The target is a MADF domain-containing protein from an arthropod, and the sequence used here may be a single domain of it. The site is a mostly helical surface rich in charged side chains, both acidic and basic, with a few loop residues alongside. The binder is an antibody Fv.

Target sequence: MEWSSEVIMEFLDLYEGEPVIWNQHHKDRNQVYDAWKRIQNKISIECSLKELKKKKENLMATYRKLAMKVKNSSRSGAGTCEVYKPEWFAYDKMASFLNTVYTPRETKTTEVMVISY

Starting Fv: VH: EVQLLESGGGLVQPGGSLRLSCAASGFISSHDIMSWVRQAPGKGLEWVSSIMIFSGRTYYADSVKGRFTISRDNSKNTLYLQMNSLRAEDTAVYYCARHGMSWWGSDEGMDVWGQGTTVTVSS VL: QAVLTQPASLSASPGASASLTCTLRSGLSVGKFHIYWYQQKPGSPPQYLLRYKSDSDKQQGSGVPSRFSGSKDASANAGILLISGLQSEDEADYYCMIWLFFRLVFGGGTKLTVL

The two are predicted to dock like this:
Amino acid sequence: MEWSSEVIMEFLDLYEGEPVIWNQHHKDRNQVYDAWKRIQNKISIECSLKELKKKKENLMATYRKLAMKVKNSSRSGAGTCEVYKPEWFAYDKMASFLNTVYTPRETKTTEVMVISY
Amino acid sequence: EVQLLESGGGLVQPGGSLRLSCAASGFISSHDIMSWVRQAPGKGLEWVSSIMIFSGRTYYADSVKGRFTISRDNSKNTLYLQMNSLRAEDTAVYYCARHGMSWWGSDEGMDVWGQGTTVTVSS
Amino acid sequence: QAVLTQPASLSASPGASASLTCTLRSGLSVGKFHIYWYQQKPGSPPQYLLRYKSDSDKQQGSGVPSRFSGSKDASANAGILLISGLQSEDEADYYCMIWLFFRLVFGGGTKLTVL
């Protein structure tokens, strides 16, 4: 089922609020289940936990593809040129909190923060 | 048990500013959402603004967007509403409320409310 | 069109039941939403009563008597607050609420009079 941009942004705000899901160092199965239930309870559409998890995987796949394009455009020569700027409406939202956990290596950045708990 | 206490209301002229505070006693969970809800004299409840405790994401009613700013000071366990460019229609009792969410995923509604603080916008 | 519509007033006798409706606007389906209910007495803040989405997904507020219950009328696209065994202390304003894309939307409220 295709989600509107409003529902996608709603989901991402809810997902950001549940670090037990997206922070790989928090893997208690009961806490993860409860986090998904909290998302399901607040989202403005009727959907199953399976549908929520599937949509998360699709959004992550798109984010990772775009994040790789950003990384690749920042390599040799990019320090004097514009870096690729994704046009996907969800990119900045996902980057704002996933950069603290899922950070690709960048050629123009000497260090990238990796959160370890 | 969580208790909420609002302060900072008063009489102000149109175009003026006020900052409301909501002091929380007790534990506020990272899964909670804190909100300001107002009630004009003789009128119903109107949502004003919310903040998600963990992420700090903020949301505003269209009637106040660009004029009001919700924020939270984690060190003082206090919620704020900065109100700028006040208008007569902003005259109301302002409530602070918590929308509780248990760690089990149970939605507990806006289960804690403060007593309210009165804002009057008048020449 | 208002997102949530409630009748302005309702009267019922002590010991009877009152059925308070909260109708969602066209384009919204009541089945998809948690309907939250609040009671407010003069001079006091609102108090949370209950939340209802379905018989398997509902929650009674702390200390709220079981004579308060939630339901839905799908044909009317409405949430319902049922108050049975009405007591004089149930005379109050009652508000429904939903979350809609992180906006809390309140109904206009119903003044319940117990005569």

All structures and outcomes here come from a predictive model, not from measurement, and real binding may differ. Heavy-chain residues carry the prefix H:, light-chain residues L:, and target residues none. Numbering runs sequentially along each chain and follows no antibody scheme. Each candidate is built on and compared with the reference, the best design so far.

## Candidate 1: H:Arg57

Can one positive side chain stand in for another, as in H:R57K? The substitution is predicted to destabilize the complex, and the starting design remains the reference.

In CDR-H2, H:Arg57 forms salt bridges with the target's Asp13 and Glu16 and a hydrogen bond with Ser96, despite the like charge of nearby Lys93. With lysine, the model cannot place the antibody reliably. Charge alone seems insufficient: arginine's broad guanidinium group can engage several partners in a way that lysine's compact amine probably cannot.

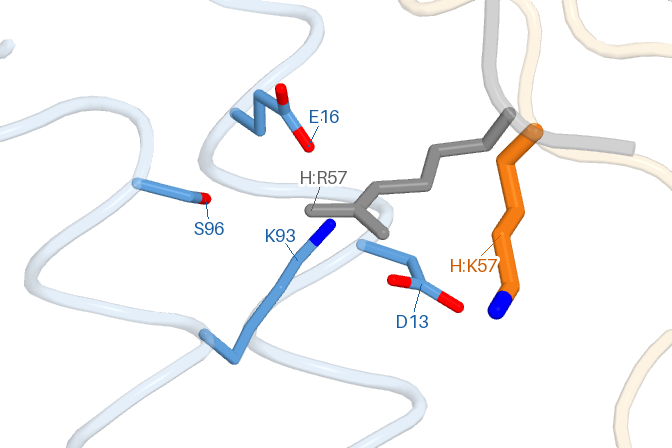
H:R57K beside target residues Asp13, Glu16, Lys93 and Ser96, with the old side chain gray, the new one orange and the target's residues blue. Only one of the repeated predictions is pictured each time, with dashes for its possible hydrogen bonds; only those that persist from model to model count as bonds in the text.

## Candidate 2: H:Met52

What does H:M52N do in the same loop? It brings a large predicted loss, so methionine stays.

H:Met52 only brushes Asp13 and Leu14, yet the asparagine variant has no dependable binding arrangement. Such light contacts hardly explain the result. Methionine may support the loop or fill a nonpolar space that a shorter, polar amide suits poorly.

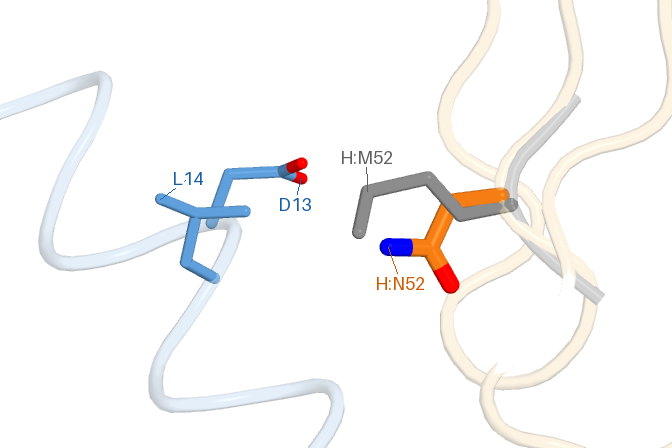
H:M52N with the target's Asp13 and Leu14.

## Candidate 3: L:Phe101

What if L:F101L trades a ring in CDR-L3 for a branched side chain? The modelled interaction gets stronger, and this candidate becomes the reference.

Phenylalanine lay against Glu6, Val7, Glu10 and Ser44, with a backbone hydrogen bond to Ser44. Leucine keeps all of this except the packing on Glu10, which it now engages through a backbone hydrogen bond. The backbone of neighboring L:Phe102 also bonds to Glu10, H:Met52 settles against Leu14, and H:Arg57 stops resting on Lys93. The smaller hydrophobic side chain plausibly lets the loop's main chain sit more favorably against the helix.

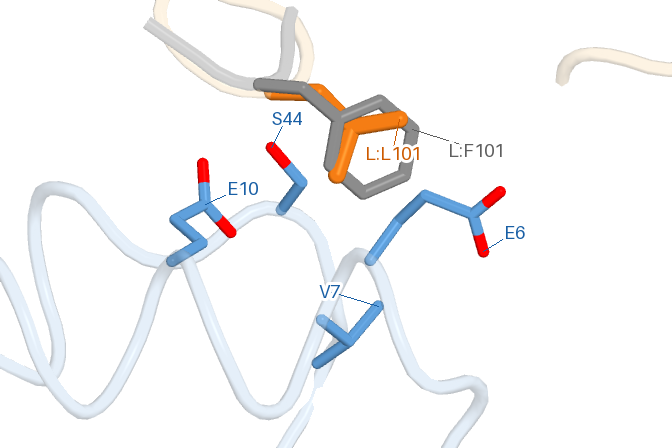
L:F101L among the target's Glu6, Val7, Glu10 and Ser44.

## Candidate 4: H:His31 and L:Asp57

How does the complex respond to H:H31E/L:D57Q, which adds an acid in CDR-H1 and removes one from CDR-L2? The pair is predicted to destabilize it greatly and is set aside.

H:His31 rests against Arg38 and hydrogen-bonds to it, while L:Asp57 just grazes Asn41. Glutamate might look like a natural partner for arginine, but no trustworthy arrangement emerges. Lost ring packing or repulsion from nearby Glu18 could contribute, although the two substitutions cannot be judged separately.

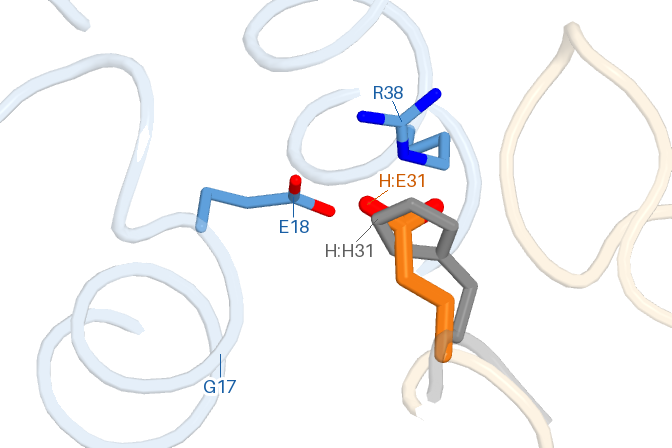
H:H31E laid onto the reference pose, with the target's Gly17, Glu18 and Arg38.

## Candidate 5: H:Ile33 and L:Tyr36

What follows from H:I33P/L:Y36A, in the first CDR of each chain? The modelled interaction gets much weaker, and neither substitution is kept.

Both original residues make only marginal contact with Lys42 in the reference, though L:Tyr36 hydrogen-bonded to it in the starting design. The variant cannot be positioned with confidence. Proline restricts the backbone and alanine removes a large ring, so either might disturb the antibody's own structure around Lys42.

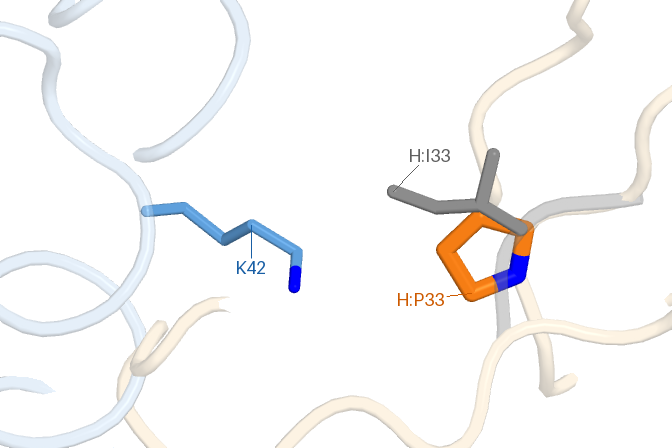
H:I33P overlaid on the reference pose, near the target's Lys42.

## Candidate 6: H:Arg57 and L:Tyr36

How do histidine and glutamine fare at these positions, in H:R57H/L:Y36Q? The result is a predicted loss, leaving the reference as it is.

H:His57 lies against Asp13, Glu16 and Lys93 and hydrogen-bonds to the latter two, but arginine's salt bridges and its bond to Ser96 are gone. L:Gln36 has no lasting target contact where tyrosine skimmed Lys42, and L:Phe102 picks up Met9. The light-chain substitution may share responsibility, but together with the lysine result this suggests that the acidic patch prefers arginine.

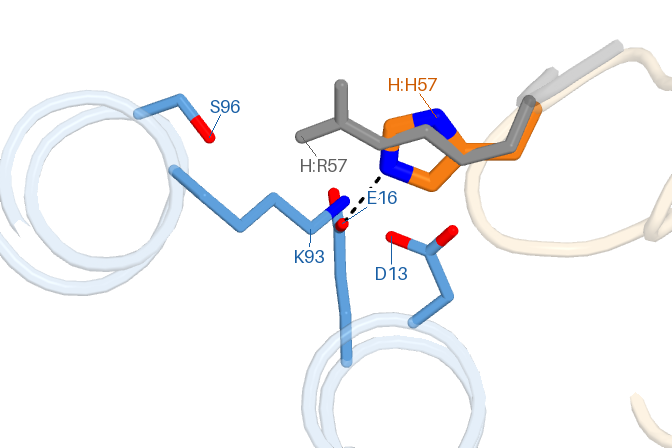
H:R57H with the target's Asp13, Glu16, Lys93 and Ser96.

## Candidate 7: H:Asp107 and L:Phe102

Suppose H:D107E/L:F102L lengthens an acid in CDR-H3 and shrinks a hydrophobic residue in CDR-L3: which way does the prediction move? There is a large predicted gain, and both substitutions enter the reference.

L:Leu102 does what phenylalanine did, fitting against Glu10, Asp13 and Leu14 with a backbone hydrogen bond to Glu10. H:Asp107 had a salt bridge with Lys42, whereas H:Glu107 holds no consistent contact in this model. Elsewhere, L:Leu101 gains packing on Glu10, H:His31 loses its hydrogen bond to Arg38, and H:Met52 loses its packing on Leu14. These contacts do not account for so large an effect. An easier fit of CDR-L3 is possible, but neither substitution is tested alone.

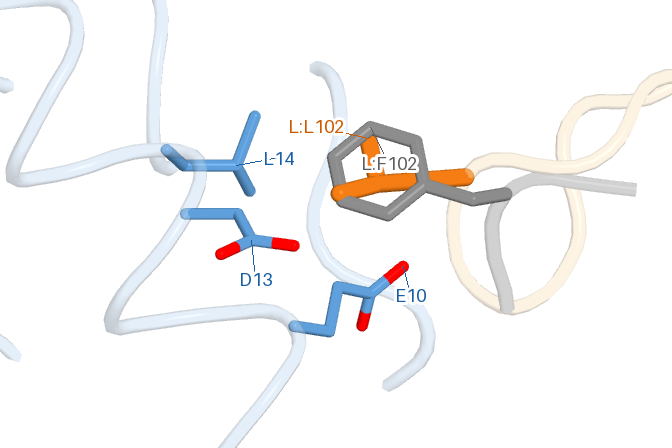
L:F102L beside the target's Glu10, Asp13 and Leu14.

## Candidate 8: H:His99 and L:Leu104

What comes of putting an acid in CDR-H3 and a large ring in CDR-L3 with H:H99D/L:L104W? Together they are predicted to stabilize the complex, and they are carried forward.

The hydrogen bond from H:His99 to Lys42 becomes a salt bridge from aspartate. L:Trp104 rests against the same lysine, where leucine had no regular target contact. This chemistry suits lysine, whose charged tip favors a carboxylate and whose hydrocarbon stem can lie along a ring, though each substitution's share is unknown.

The surroundings adjust too. H:His31 gains hydrogen bonds to Glu18 and Arg38, and L:Trp99 to Glu10, while packing is lost between H:Met52 and Asp13, L:Leu101 and Glu10, and L:Leu102 and Leu14. In this new reference, H:Glu107 is also modelled in a salt bridge with Lys42.

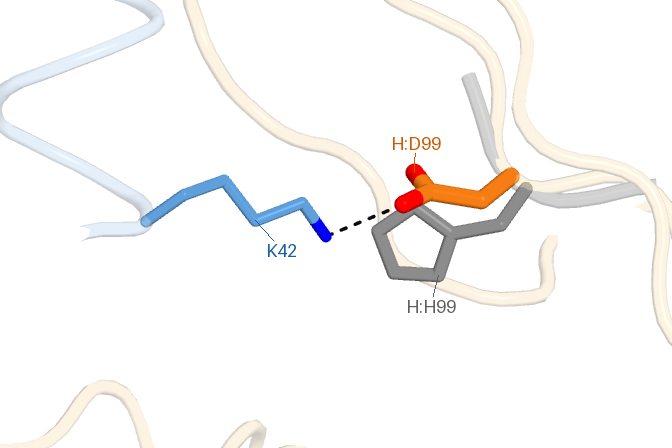
H:H99D next to the target's Lys42.

## Candidate 9: L:Asp57

Does the extra reach of L:D57E matter? The modelled interaction is about the same, and the reference keeps aspartate.

Either acid makes only glancing contact with Asn41. With the charge preserved and no new partner engaged, the added methylene appears to have little to do.

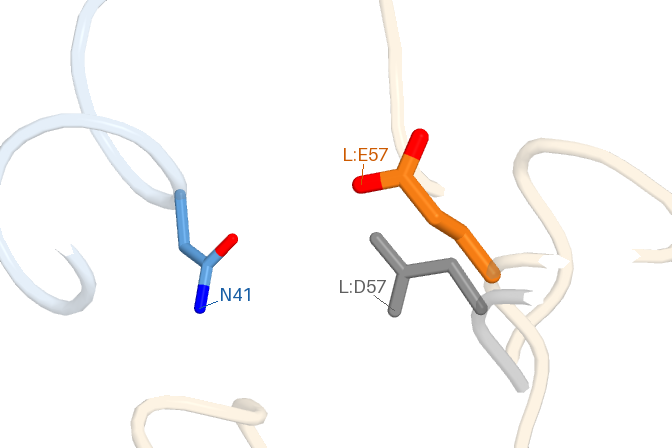
L:D57E near the target's Asn41.

## Candidate 10: H:Phe54 and L:Leu102

What happens when H:F54L/L:L102W takes a ring from CDR-H2 and adds one to CDR-L3? A large predicted loss follows, and the pair is dropped.

In the reference, H:Phe54 covers Gly17 and Pro19, and L:Leu102 sits against Glu10 and Asp13 with its backbone bonded to Glu10. The variant gives no reliable structure from which to read new contacts. Tryptophan may be too bulky where both leucine and phenylalanine fit, but the heavy-chain substitution cannot be ruled out.

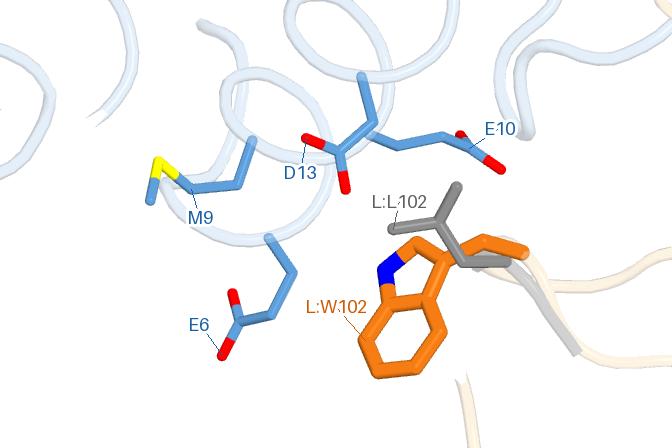
L:L102W laid onto the reference pose, with the target's Glu6, Met9, Glu10 and Asp13.

## Candidate 11: Glycine for H:Phe54

And if H:F54G removes that side chain entirely? Predicted stability is essentially unchanged, and the reference stands.

The packing on Gly17 and Pro19 disappears, as does the hydrogen bond from H:His31 to Glu18. A visible contact need not be a valuable one: the ring seems to add little overall. This also casts more suspicion on the tryptophan in the previous candidate, without proving the case.

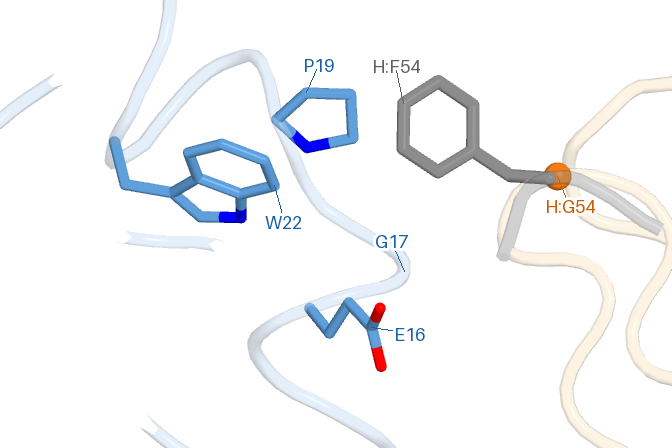
H:F54G with the target's Glu16, Gly17, Pro19 and Trp22.

## Candidate 12: Lysine for H:Phe54

What about a positive charge there, with H:F54K? It is predicted to destabilize the complex severely, so phenylalanine remains.

Where the ring lay over Gly17 and Pro19, lysine leaves the model without a convincing placement of the antibody. Since glycine is tolerated, losing the ring is unlikely to be the cause. More probably lysine brings its own cost, perhaps by partly burying a charge against a nonpolar patch, even with Glu16 nearby.

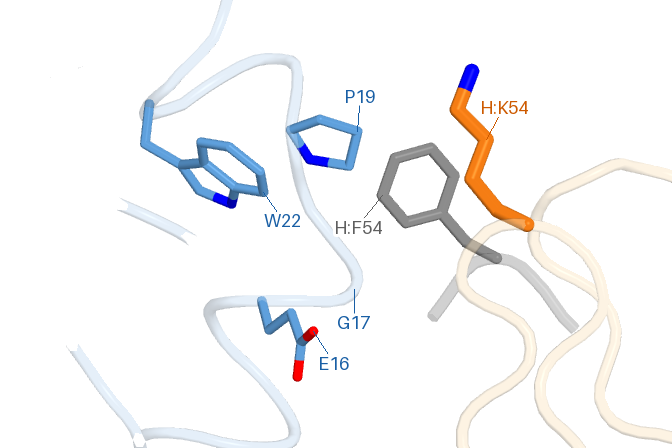
H:F54K beside the target's Glu16, Gly17, Pro19 and Trp22.

## Candidate 13: H:Phe54 and L:Lys32

Where does a tyrosine in each chain, H:F54Y/L:K32Y, take the design? There is no clear predicted gain or loss, and neither is adopted.

H:Tyr54 covers Gly17 and Pro19 as phenylalanine did. In CDR-L1, L:Lys32 lay against Ile45 and Glu46, and tyrosine retains only Glu46. The backbone hydrogen bond from H:Gly105 to Asn41 and the packing of H:Glu107 on Lys42 also drop out. These differences may be minor, or the substitutions may offset each other.

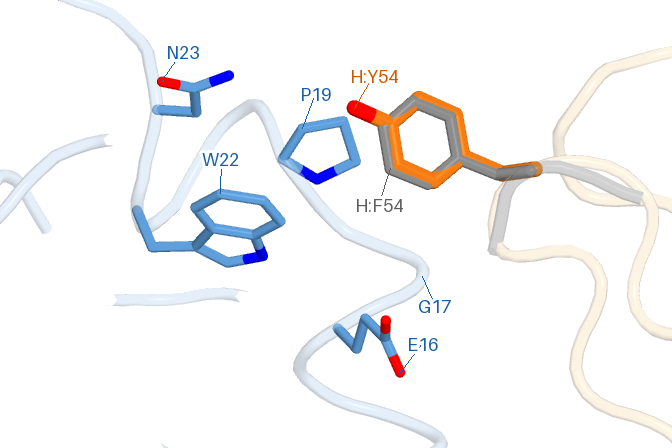
H:F54Y among the target's Glu16, Gly17, Pro19, Trp22 and Asn23.

## Candidate 14: L:His34 and L:Leu101

How does the site receive the small polar residues of L:H34T/L:L101N? The modelled interaction becomes far weaker, and the reference is retained.

L:His34 in CDR-L1 leans on Asn41, while L:Leu101 contacts Glu6, Val7 and Ser44 and bonds through its backbone to Glu10 and Ser44. The variant's binding position is too uncertain to describe. Asparagine resembles leucine in shape, but its amide is probably a poor partner for Val7. Losing the histidine may matter as well.

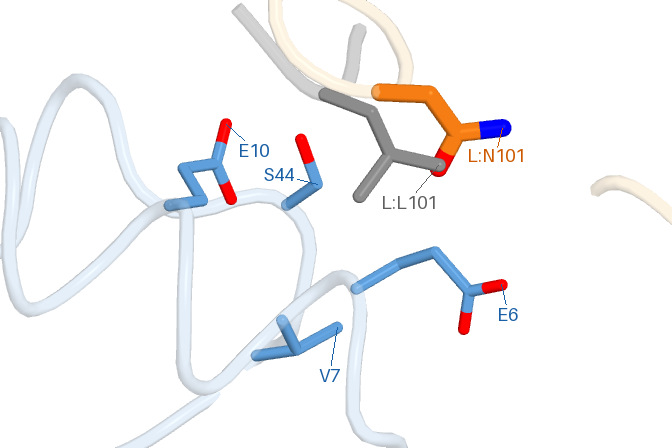
L:L101N overlaid on the reference pose, with the target's Glu6, Val7, Glu10 and Ser44.

## Candidate 15: L:His34 and L:Leu100

What does L:H34Q/L:L100H do in the same two loops? This pair is predicted to destabilize the complex and is not kept.

L:Gln34 exchanges histidine's packing on Asn41 for a hydrogen bond to that residue's backbone. L:His100, like leucine before it, scarcely reaches Glu10 and Ser44, and H:Met101 gains contact with Lys42. The contacts offer no clear explanation. The new bond may not repay the lost packing, or L:Leu100 may help shape its loop.

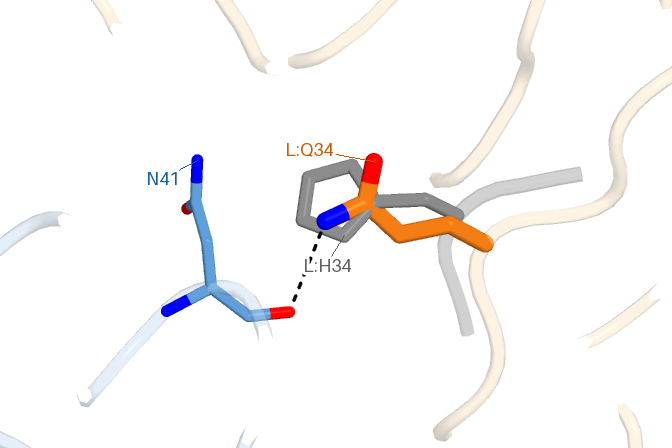
L:H34Q next to the target's Asn41.

## What the predictions favor

The best design overall is candidate 8, which carries H:H99D/H:D107E/L:F101L/L:F102L/L:L104W. It shows a large predicted gain over the start, and its interface is modelled with confidence.

Final Fv: VH: EVQLLESGGGLVQPGGSLRLSCAASGFISSHDIMSWVRQAPGKGLEWVSSIMIFSGRTYYADSVKGRFTISRDNSKNTLYLQMNSLRAEDTAVYYCARDGMSWWGSEEGMDVWGQGTTVTVSS VL: QAVLTQPASLSASPGASASLTCTLRSGLSVGKFHIYWYQQKPGSPPQYLLRYKSDSDKQQGSGVPSRFSGSKDASANAGILLISGLQSEDEADYYCMIWLLLRWVFGGGTKLTVL

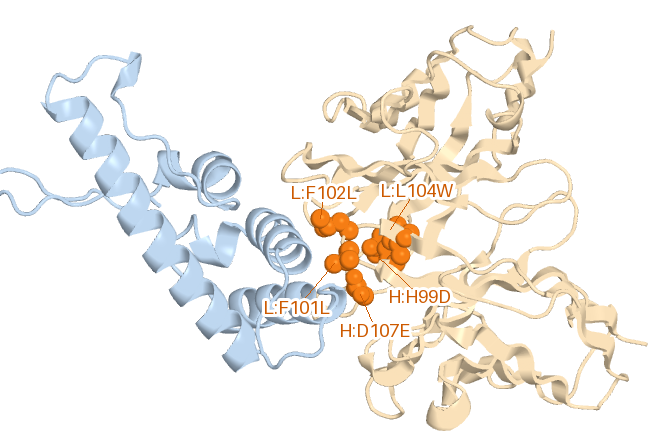
The whole final complex, with the target pale blue, the binder pale orange and the side chains that differ from the start as orange spheres.

Against the target's Asp13 and Glu16, the predictions favor arginine at H:57 over lysine and probably histidine, with H:Tyr59 also bonding to Asp13. Around Lys42 they favor acids and aromatic rings together: H:Asp99 and H:Glu107 for salt bridges, L:Trp99 and L:Trp104 for packing. Along Glu6, Val7, Glu10 and Ser44 they favor medium-sized hydrophobic residues at L:101 and L:102, with the backbone supplying hydrogen bonds. Of the retained substitutions, only L:F101L is supported by a test on its own.

The predictions also favor keeping H:Met52 despite its sparse contacts and, on the less direct evidence of paired substitutions, H:His31, H:Ile33, L:His34 and L:Tyr36. There is latitude at L:57, which accepts either acid, and at H:54, which accepts glycine and apparently tyrosine. The choices to avoid are lysine at H:54 or H:57, asparagine at H:52 and, more tentatively, asparagine at L:101 or tryptophan at L:102.